Shaping a small binder for ribosomal protein uL11

The target is large ribosomal subunit protein uL11 from a TACK group archaeon: MSSKVKTFQFLVEGGKASAGPPIGPSLGPLGINVLEVVKKINELTKDFSGMRVPVKVTVDTDRKTFDVEVGMPTTAALVIRELKAEKGSGQSGREYIGSIPFEAVVKIAALKKNDIGAKTLKSAVKCVVGTCQSMGVKIDGKTPKEILAEIESGIYDEILNKYENSGDKA

The starting design is a minibinder of 77 residues: DYYDYLNEEFFEKLEKEFEEVFKKAKTIKELFKAIEKLEDTFFDIGNKVESEKFIKLLQKKADEFIKKFVKEYLERN

Predicted structure:
Amino acid sequence: MSSKVKTFQFLVEGGKASAGPPIGPSLGPLGINVLEVVKKINELTKDFSGMRVPVKVTVDTDRKTFDVEVGMPTTAALVIRELKAEKGSGQSGREYIGSIPFEAVVKIAALKKNDIGAKTLKSAVKCVVGTCQSMGVKIDGKTPKEILAEIESGIYDEILNKYENSGDKA
Amino acid sequence: DYYDYLNEEFFEKLEKEFEEVFKKAKTIKELFKAIEKLEDTFFDIGNKVESEKFIKLLQKKADEFIKKFVKEYLERN
Repeated sequence: MSSKVKTFQFLVEGGKASAGPPIGPSLGPLGINVLEVVKKINELTKDFSGMRVPVKVTVDTDRKTFDVEVGMPTTAALVIRELKAEKGSGQSGREYIGSIPFEAVVKIAALKKNDIGAKTLKSAVKCVVGTCQSMGVKIDGKTPKEILAEIESGIYDEILNKYENSGDKA
Repeated sequence: DYYDYLNEEFFEKLEKEFEEVFKKAKTIKELFKAIEKLEDTFFDIGNKVESEKFIKLLQKKADEFIKKFVKEYLERN
């Protein structure tokens, strides 16, 4: 238990953090530059515009330094964002609320892989497909059950391997 | 645990409140509005807590509620 290091958690809208409550009042008394913290948060969360993301701010009160760690949106929130980007796909009906492309599923899986605890991208993709099934979301106009069968058959292995190689280089 | 008010009883009450909100949704547009209201509510709760444990719990619960209520919407309509 260290009085020199203090950790704060905030939930921010990506790219739109401000020095107002709760960030300013929480961090201001520590004597760090709150505006620099906000700038760092917005830099790290710019790719999550329109989404709520958790951020962890760790402050060294002796050195007057800070570090920002950005968490991930929920899988459901990411699926909804992709649904909204489909610009009224017209896939809605009694059993489904819409459709997203398979590449969107892969992108979400790559972002969430560590949070899901998946060792492979393919395993993470299956988890996201499961979320789509729970939410009644089609993938490339196919049901999640159809997509899962295709994943098991290996027809997506080439695209998944290509995507995973790109992630390894980052 | 010093955030005892964010317990099973709190989430059960919140779930019951949102069951009524989602029952009123009869279109996809209304469903997305209900989801947005749920996300805004959880965001407001999250701004009142400064614990990583509770923010992660809130995100988990929001995800669970969205999945449940979308499924119930589809079964109802």

The binder's second and third helices lie across a site with two parts. One centres on target strands bearing Gln9, Leu11, Arg52, Pro54 and Lys56. The other includes the target's helical residues Ala76, Ile80 and Met135 and its loop from Glu95 to Ile97. Every structure and outcome here is computed, and none has been tested by experiment. Each step mutates the baseline, meaning the best binder so far.

Before I order Leu74→Phe, which enlarges a third-helix binder residue resting on target Glu95, Tyr96 and Ile97, does it hurt binding? Yes, predicted binding suffers badly, and the starting design stays. No reliable bound arrangement emerges, perhaps because the rigid ring is too bulky to fit against this loop.

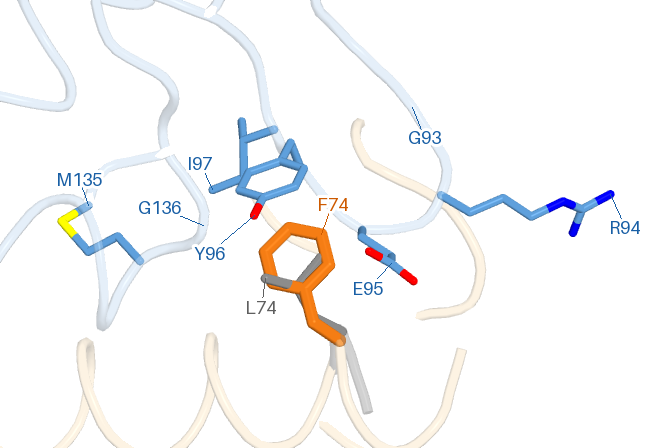
Leu74→Phe beside target Glu95, Tyr96 and Ile97, with the old side chain gray, the new one orange and target residues blue. Here and below, any dashes link polar atoms that lie close in one sampled model; the text goes by what most predictions agree on, which may be fewer bonds.

Phe43, in the binder's second helix, lies against target Leu11, Val12 and Arg52, so does Phe43→Glu loosen the hold? No, the predicted hold becomes much firmer, and this is the new baseline. Glu43 still touches Leu11 and Arg52 and now forms a salt bridge with the arginine. Binder Glu39 also settles against Arg52, and binder Asn47 against target Pro22. A negative charge probably suits this positive neighbour better than an oily ring.

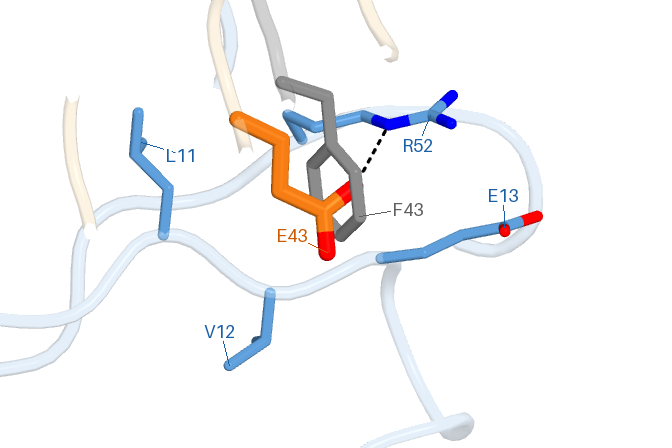
Phe43→Glu with target Leu11, Val12, Glu13 and Arg52.

Is Leu31→Val, at a second-helix position that only grazes target Ile97, better, worse or the same as the baseline? About the same in prediction, so it is not kept. Valine makes no lasting target contact, but there was apparently little to lose.

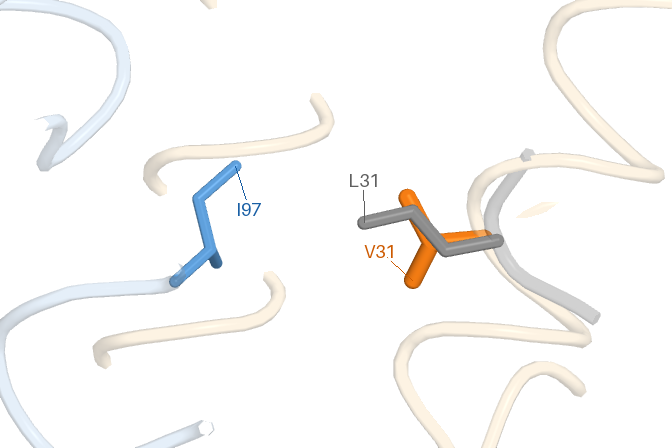
Leu31→Val near target Ile97.

Would Phe32→Trp hurt binding, given that this second-helix ring sits on target Ile80, Leu83 and Lys84? Yes, predicted binding suffers greatly, and leucine-lined though the patch is, the mutation is dropped. The binder has no dependable placement, which suggests that a surface accommodating one ring lacks room for two fused ones.

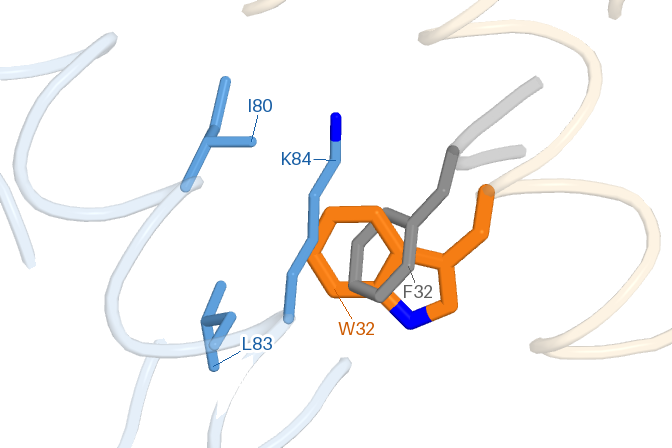
Phe32→Trp with target Ile80, Leu83 and Lys84.

Does Glu52→Leu + Ile66→Phe + Leu74→Phe reduce the hold? In the binder's third helix, Glu52 touches target Gln9 and pairs with Lys56, Ile66 meets Ala76, and Leu74 rests on the Glu95 loop. Yes, the predicted hold is greatly reduced, with no convincing complex, and the baseline stands. Leu74→Phe was damaging alone, so this says little about the other two.

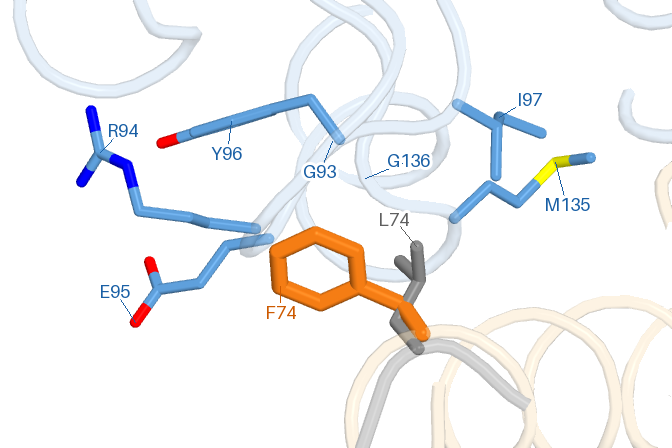
Leu74→Phe near target Glu95, Tyr96 and Ile97, with the variant laid onto the earlier design's pose.

Third-helix Gln59 touches target Pro54 and Thr74 and hydrogen-bonds to the backbone of Met72, so how does Gln59→Met compare? Better, by prediction, and it becomes the baseline. Methionine gives up that bond and nestles against target Pro54 and Pro73, whose nonpolar rings plausibly favor a flexible, greasy partner. Binder Glu39 and Asp63 also gain hydrogen bonds to the backbone of target Arg52 and Thr75, respectively.

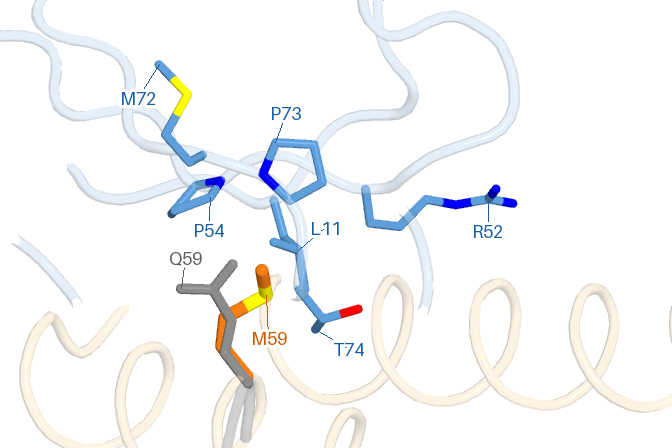
Gln59→Met among target Pro54, Met72, Pro73 and Thr74.

Before I order Asn47→Ile, does it hurt to replace a second-helix residue that touches target Leu11 and Pro22 and hydrogen-bonds to the Leu11 backbone? Yes, predicted binding falls sharply, so asparagine stays. Isoleucine keeps only Pro22, and binder Glu39 loses its bond to the target's Arg52 backbone. The asparagine amide likely anchors the helix to the strand, which a hydrocarbon side chain cannot do in the same way.

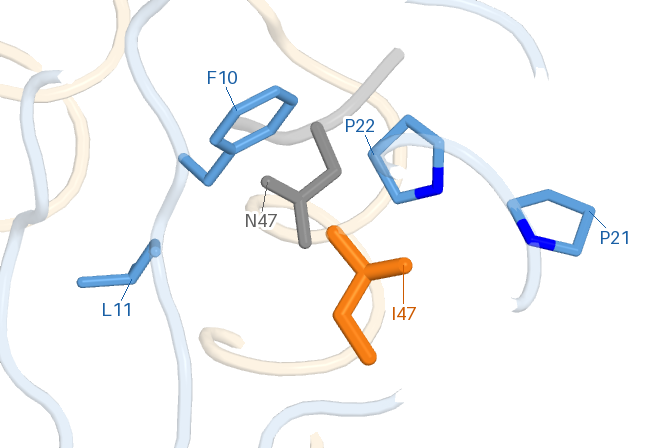
Asn47→Ile with target Phe10, Leu11 and Pro22.

May I ask whether Glu39→Arg + Glu50→Leu + Leu74→Ile weakens the hold? Binder Glu39 has a salt bridge and a backbone hydrogen bond with target Arg52, loop residue Glu50 hydrogen-bonds to target Ser26, and Leu74 meets the Glu95 loop. Yes, the predicted hold is far weaker, and the set is discarded. No trustworthy pose appears. Repulsion between the new arginine and target Arg52 is plausible, but no single mutation can be blamed.

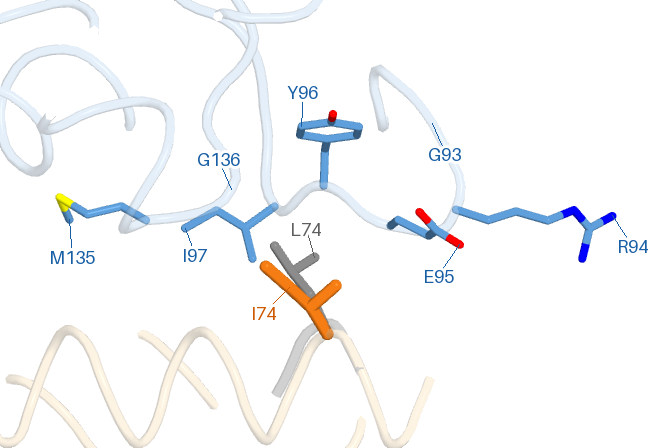
Leu74→Ile beside target Glu95, Tyr96 and Ile97.

Is Glu52→His better, worse or the same, when the binder's glutamate touches target Gln9 and forms a salt bridge with Lys56? Much worse in prediction, and it is not kept. Histidine, mostly uncharged, retains Gln9 but loses the bridge. Binder Glu39 and Asn47 also lose their hydrogen bonds to the target backbone, so the cost may reflect a wider shift along the strands.

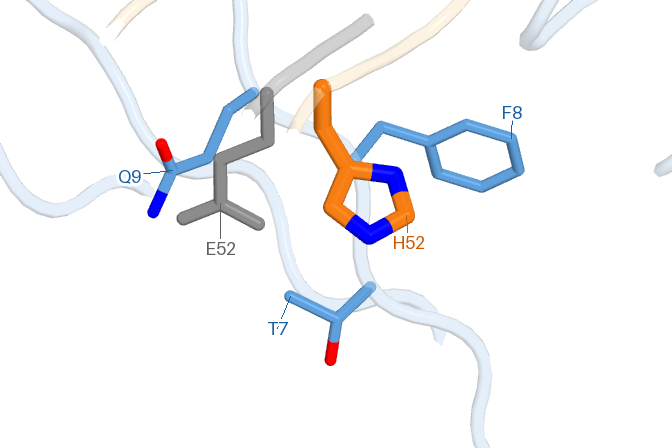
Glu52→His near target Thr7, Phe8 and Gln9, with the old binder laid onto the new pose.

Would Ile66→Met, where the binder's third helix meets target Ala76, hurt binding? Yes, predicted binding suffers, and isoleucine stays. Methionine reaches both Ala76 and Ala77, but binder Glu52 loses its bridge to target Lys56, and binder Glu43 comes close to the like-charged target Glu13. The longer side chain may nudge the binder out of position.

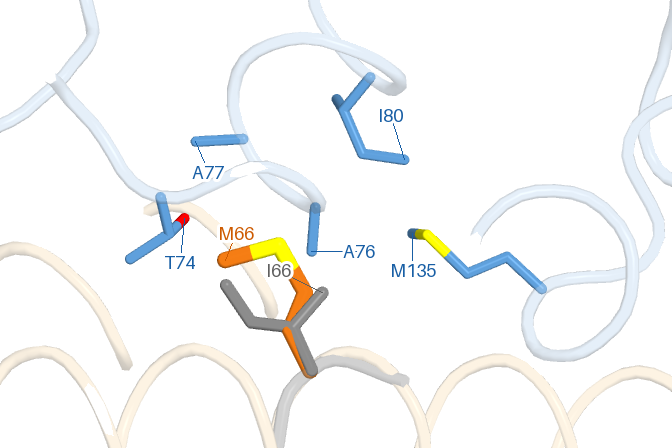
Ile66→Met with target Ala76, Ala77 and Ile80.

Does Glu43→Met, at the binder residue that forms a salt bridge with target Arg52, reduce the hold? Yes, the predicted hold drops steeply, so glutamate remains. Methionine touches target Leu11, Val12 and Arg52, just as phenylalanine did, while binder Glu39 loses both its bridge and its hydrogen bond to Arg52. With two nonpolar residues faring poorly here, charge seems to matter more than packing.

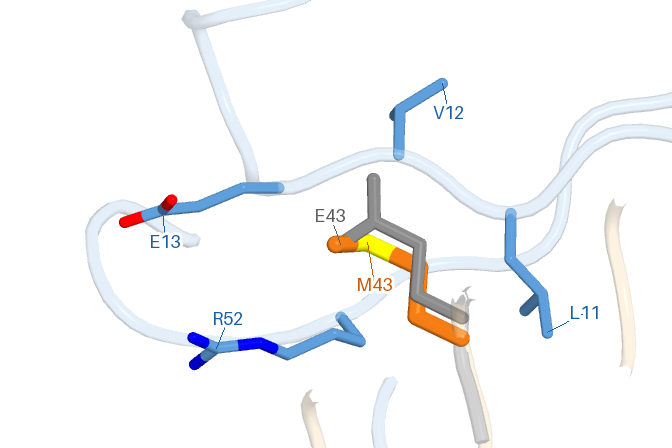
Glu43→Met with target Leu11, Val12 and Arg52.

How does Val70→Ala + Lys71→Arg + Leu74→Ala compare with the baseline? Along the binder's third helix, Val70 touches target Met135, Lys71 brushes Ser134, and Leu74 lies on Glu95, Tyr96 and Ile97. It is predicted to be better, and all three are carried forward. Ala70 keeps Met135, Ala74 keeps Glu95 and Tyr96, and Arg71 hydrogen-bonds to the backbone of target Glu95 and Gln133. Smaller neighbours may let arginine reach those backbone oxygens, though the credit cannot be divided.

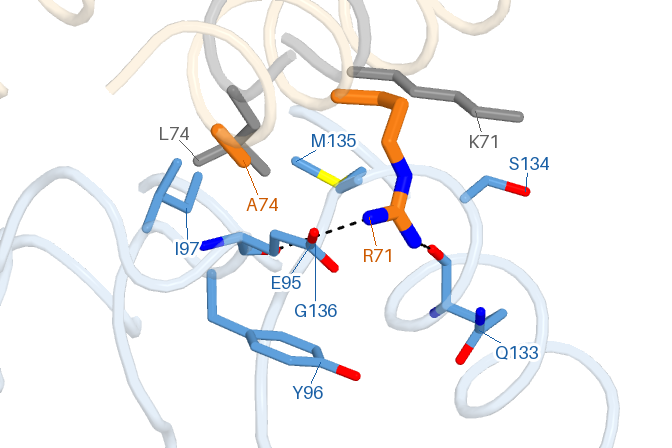
Leu74→Ala and Lys71→Arg with target Glu95, Tyr96, Gln133 and Ser134.

Before I order Asp63→Leu, does it hurt to change a third-helix residue that touches target Thr74 and hydrogen-bonds to the backbone of Thr75 and Ala76? Yes, predicted binding suffers heavily, and aspartate stays. Leucine touches Thr74 and Ala76 but makes neither bond. Aspartate probably caps the start of this target helix, where exposed backbone NH groups welcome a negative acceptor.

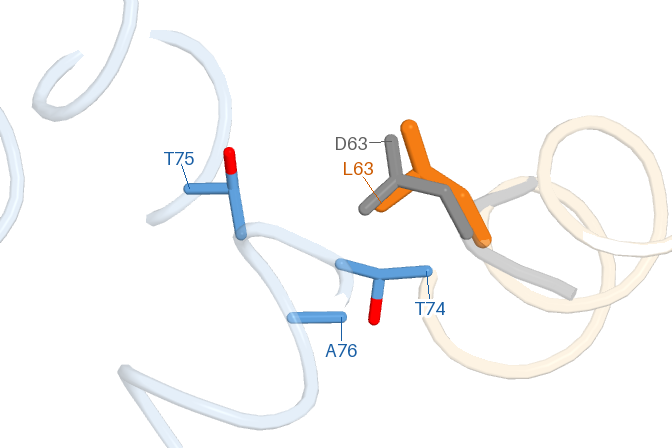
Asp63→Leu with target Thr74, Thr75 and Ala76.

Third-helix Lys67 lies along target Thr131, Ser134 and Met135, so does Lys67→Ile loosen the hold? No, the predicted hold is essentially unaffected, and the baseline stands. Isoleucine touches the same three residues, suggesting that lysine contributes through its carbon chain more than its charge.

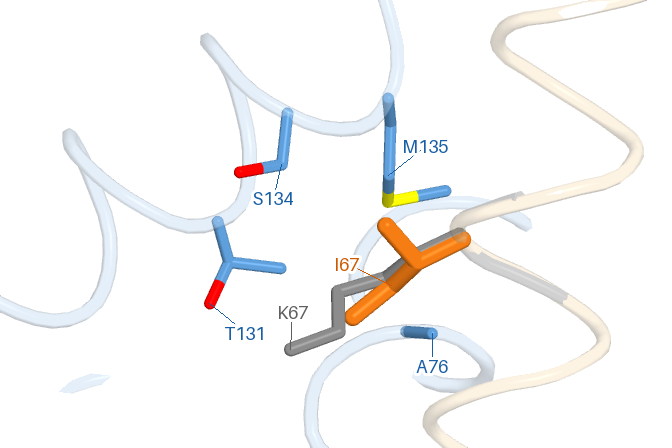
Lys67→Ile with target Thr131, Ser134 and Met135.

Is Ile35→Val + Lys67→Ile + Tyr73→Phe better, worse or the same? Binder Ile35 rests on target Ile80, Lys67 on Thr131, Ser134 and Met135, and Tyr73 on Ile97. About the same in prediction, so none is adopted. Valine now only skims Ile80, while the other two keep their partners, so most of the packing seems preserved.

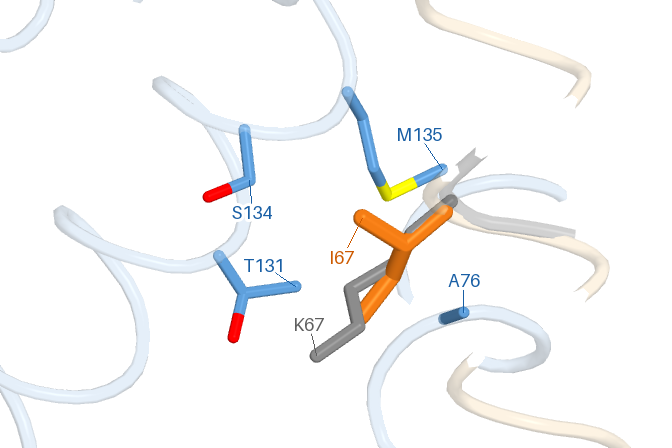
Lys67→Ile, one of three mutations, beside target Thr131, Ser134 and Met135.

Would Ile28→Lys, at a second-helix position in faint contact with target Ile97, hurt binding? No, it is predicted to be essentially neutral, and is left out. Lysine lies against Ile97 and hydrogen-bonds to its backbone. The contacts do not explain why this brings no gain.

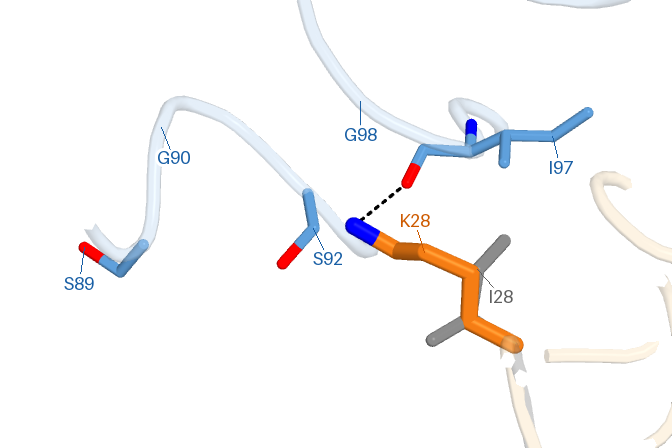
Ile28→Lys near target Ser92, Ile97 and Gly98.

Does Ile35→Val alone, shortening the second-helix side chain that rests on target Ile80, reduce the hold? No, the predicted hold hardly changes, and the baseline is retained. The contact with Ile80 fades, so the missing methyl group probably contributes little.

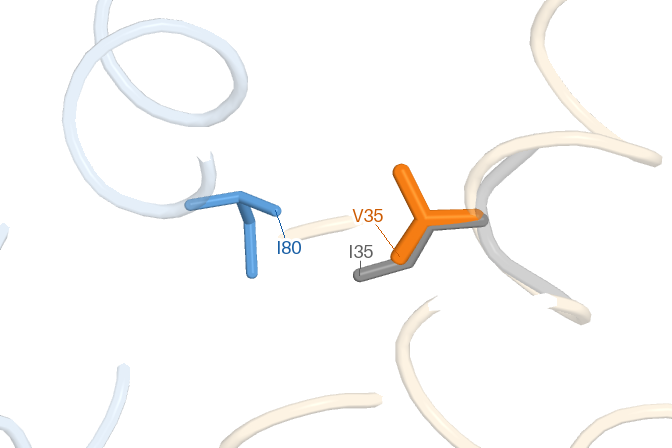
Ile35→Val next to target Ile80.

How does Tyr73→Phe alone compare, given that this third-helix ring sits on target Ile97? The same in prediction, or nearly, so tyrosine stays. Phenylalanine keeps the contact, implying that the hydroxyl is dispensable.

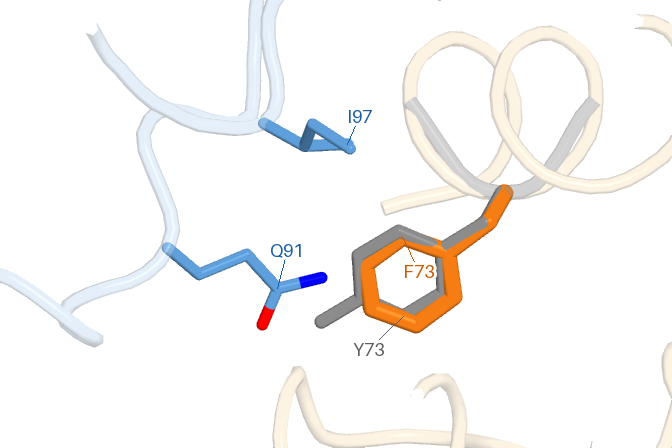
Tyr73→Phe with target Gln91 and Ile97.

The best design overall carries Phe43→Glu + Gln59→Met + Val70→Ala + Lys71→Arg + Leu74→Ala. It is predicted to bind far better than the start, with a confidently modelled interface.

Its sequence is: DYYDYLNEEFFEKLEKEFEEVFKKAKTIKELFKAIEKLEDTFEDIGNKVESEKFIKLLMKKADEFIKKFAREYAERN

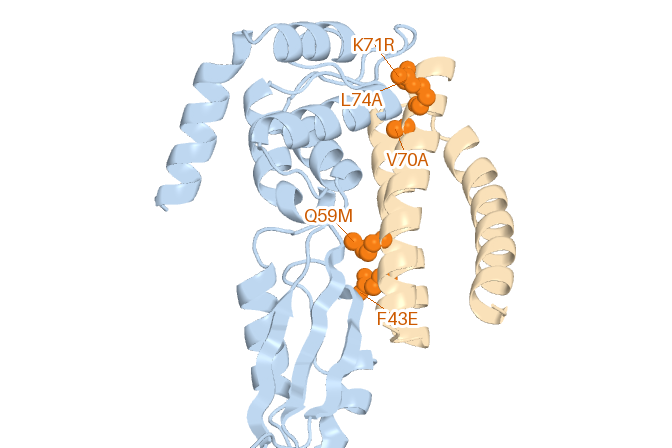
The final complex, with the target pale blue, the binder pale orange and side chains that differ from the start as orange spheres.

So what does this target want? The predictions favor acidic binder residues around target Arg52, above all Glu43, accompanied by Glu39 and Asp40. They favor side chains that hydrogen-bond to the target backbone: Asn47 to Leu11, and Asp63 to Thr75 and Ala76. Binder Glu52 is preferred over histidine, although its bridge to target Lys56 is absent from the final model.

Among the binder's nonpolar contacts, the predictions favor Met59 against the two target prolines, Phe32 on the Ile80 patch and Ile66 on Ala76. Near the target's Glu95 loop they favor Ala70, Arg71 and Ala74 as a set. Binder positions 28, 31, 35, 67 and 73 tolerate the changes tried. They argue against larger rings at 32 and 74, methionine at 66, and greasy replacements for the polar anchors at 43, 47 and 63.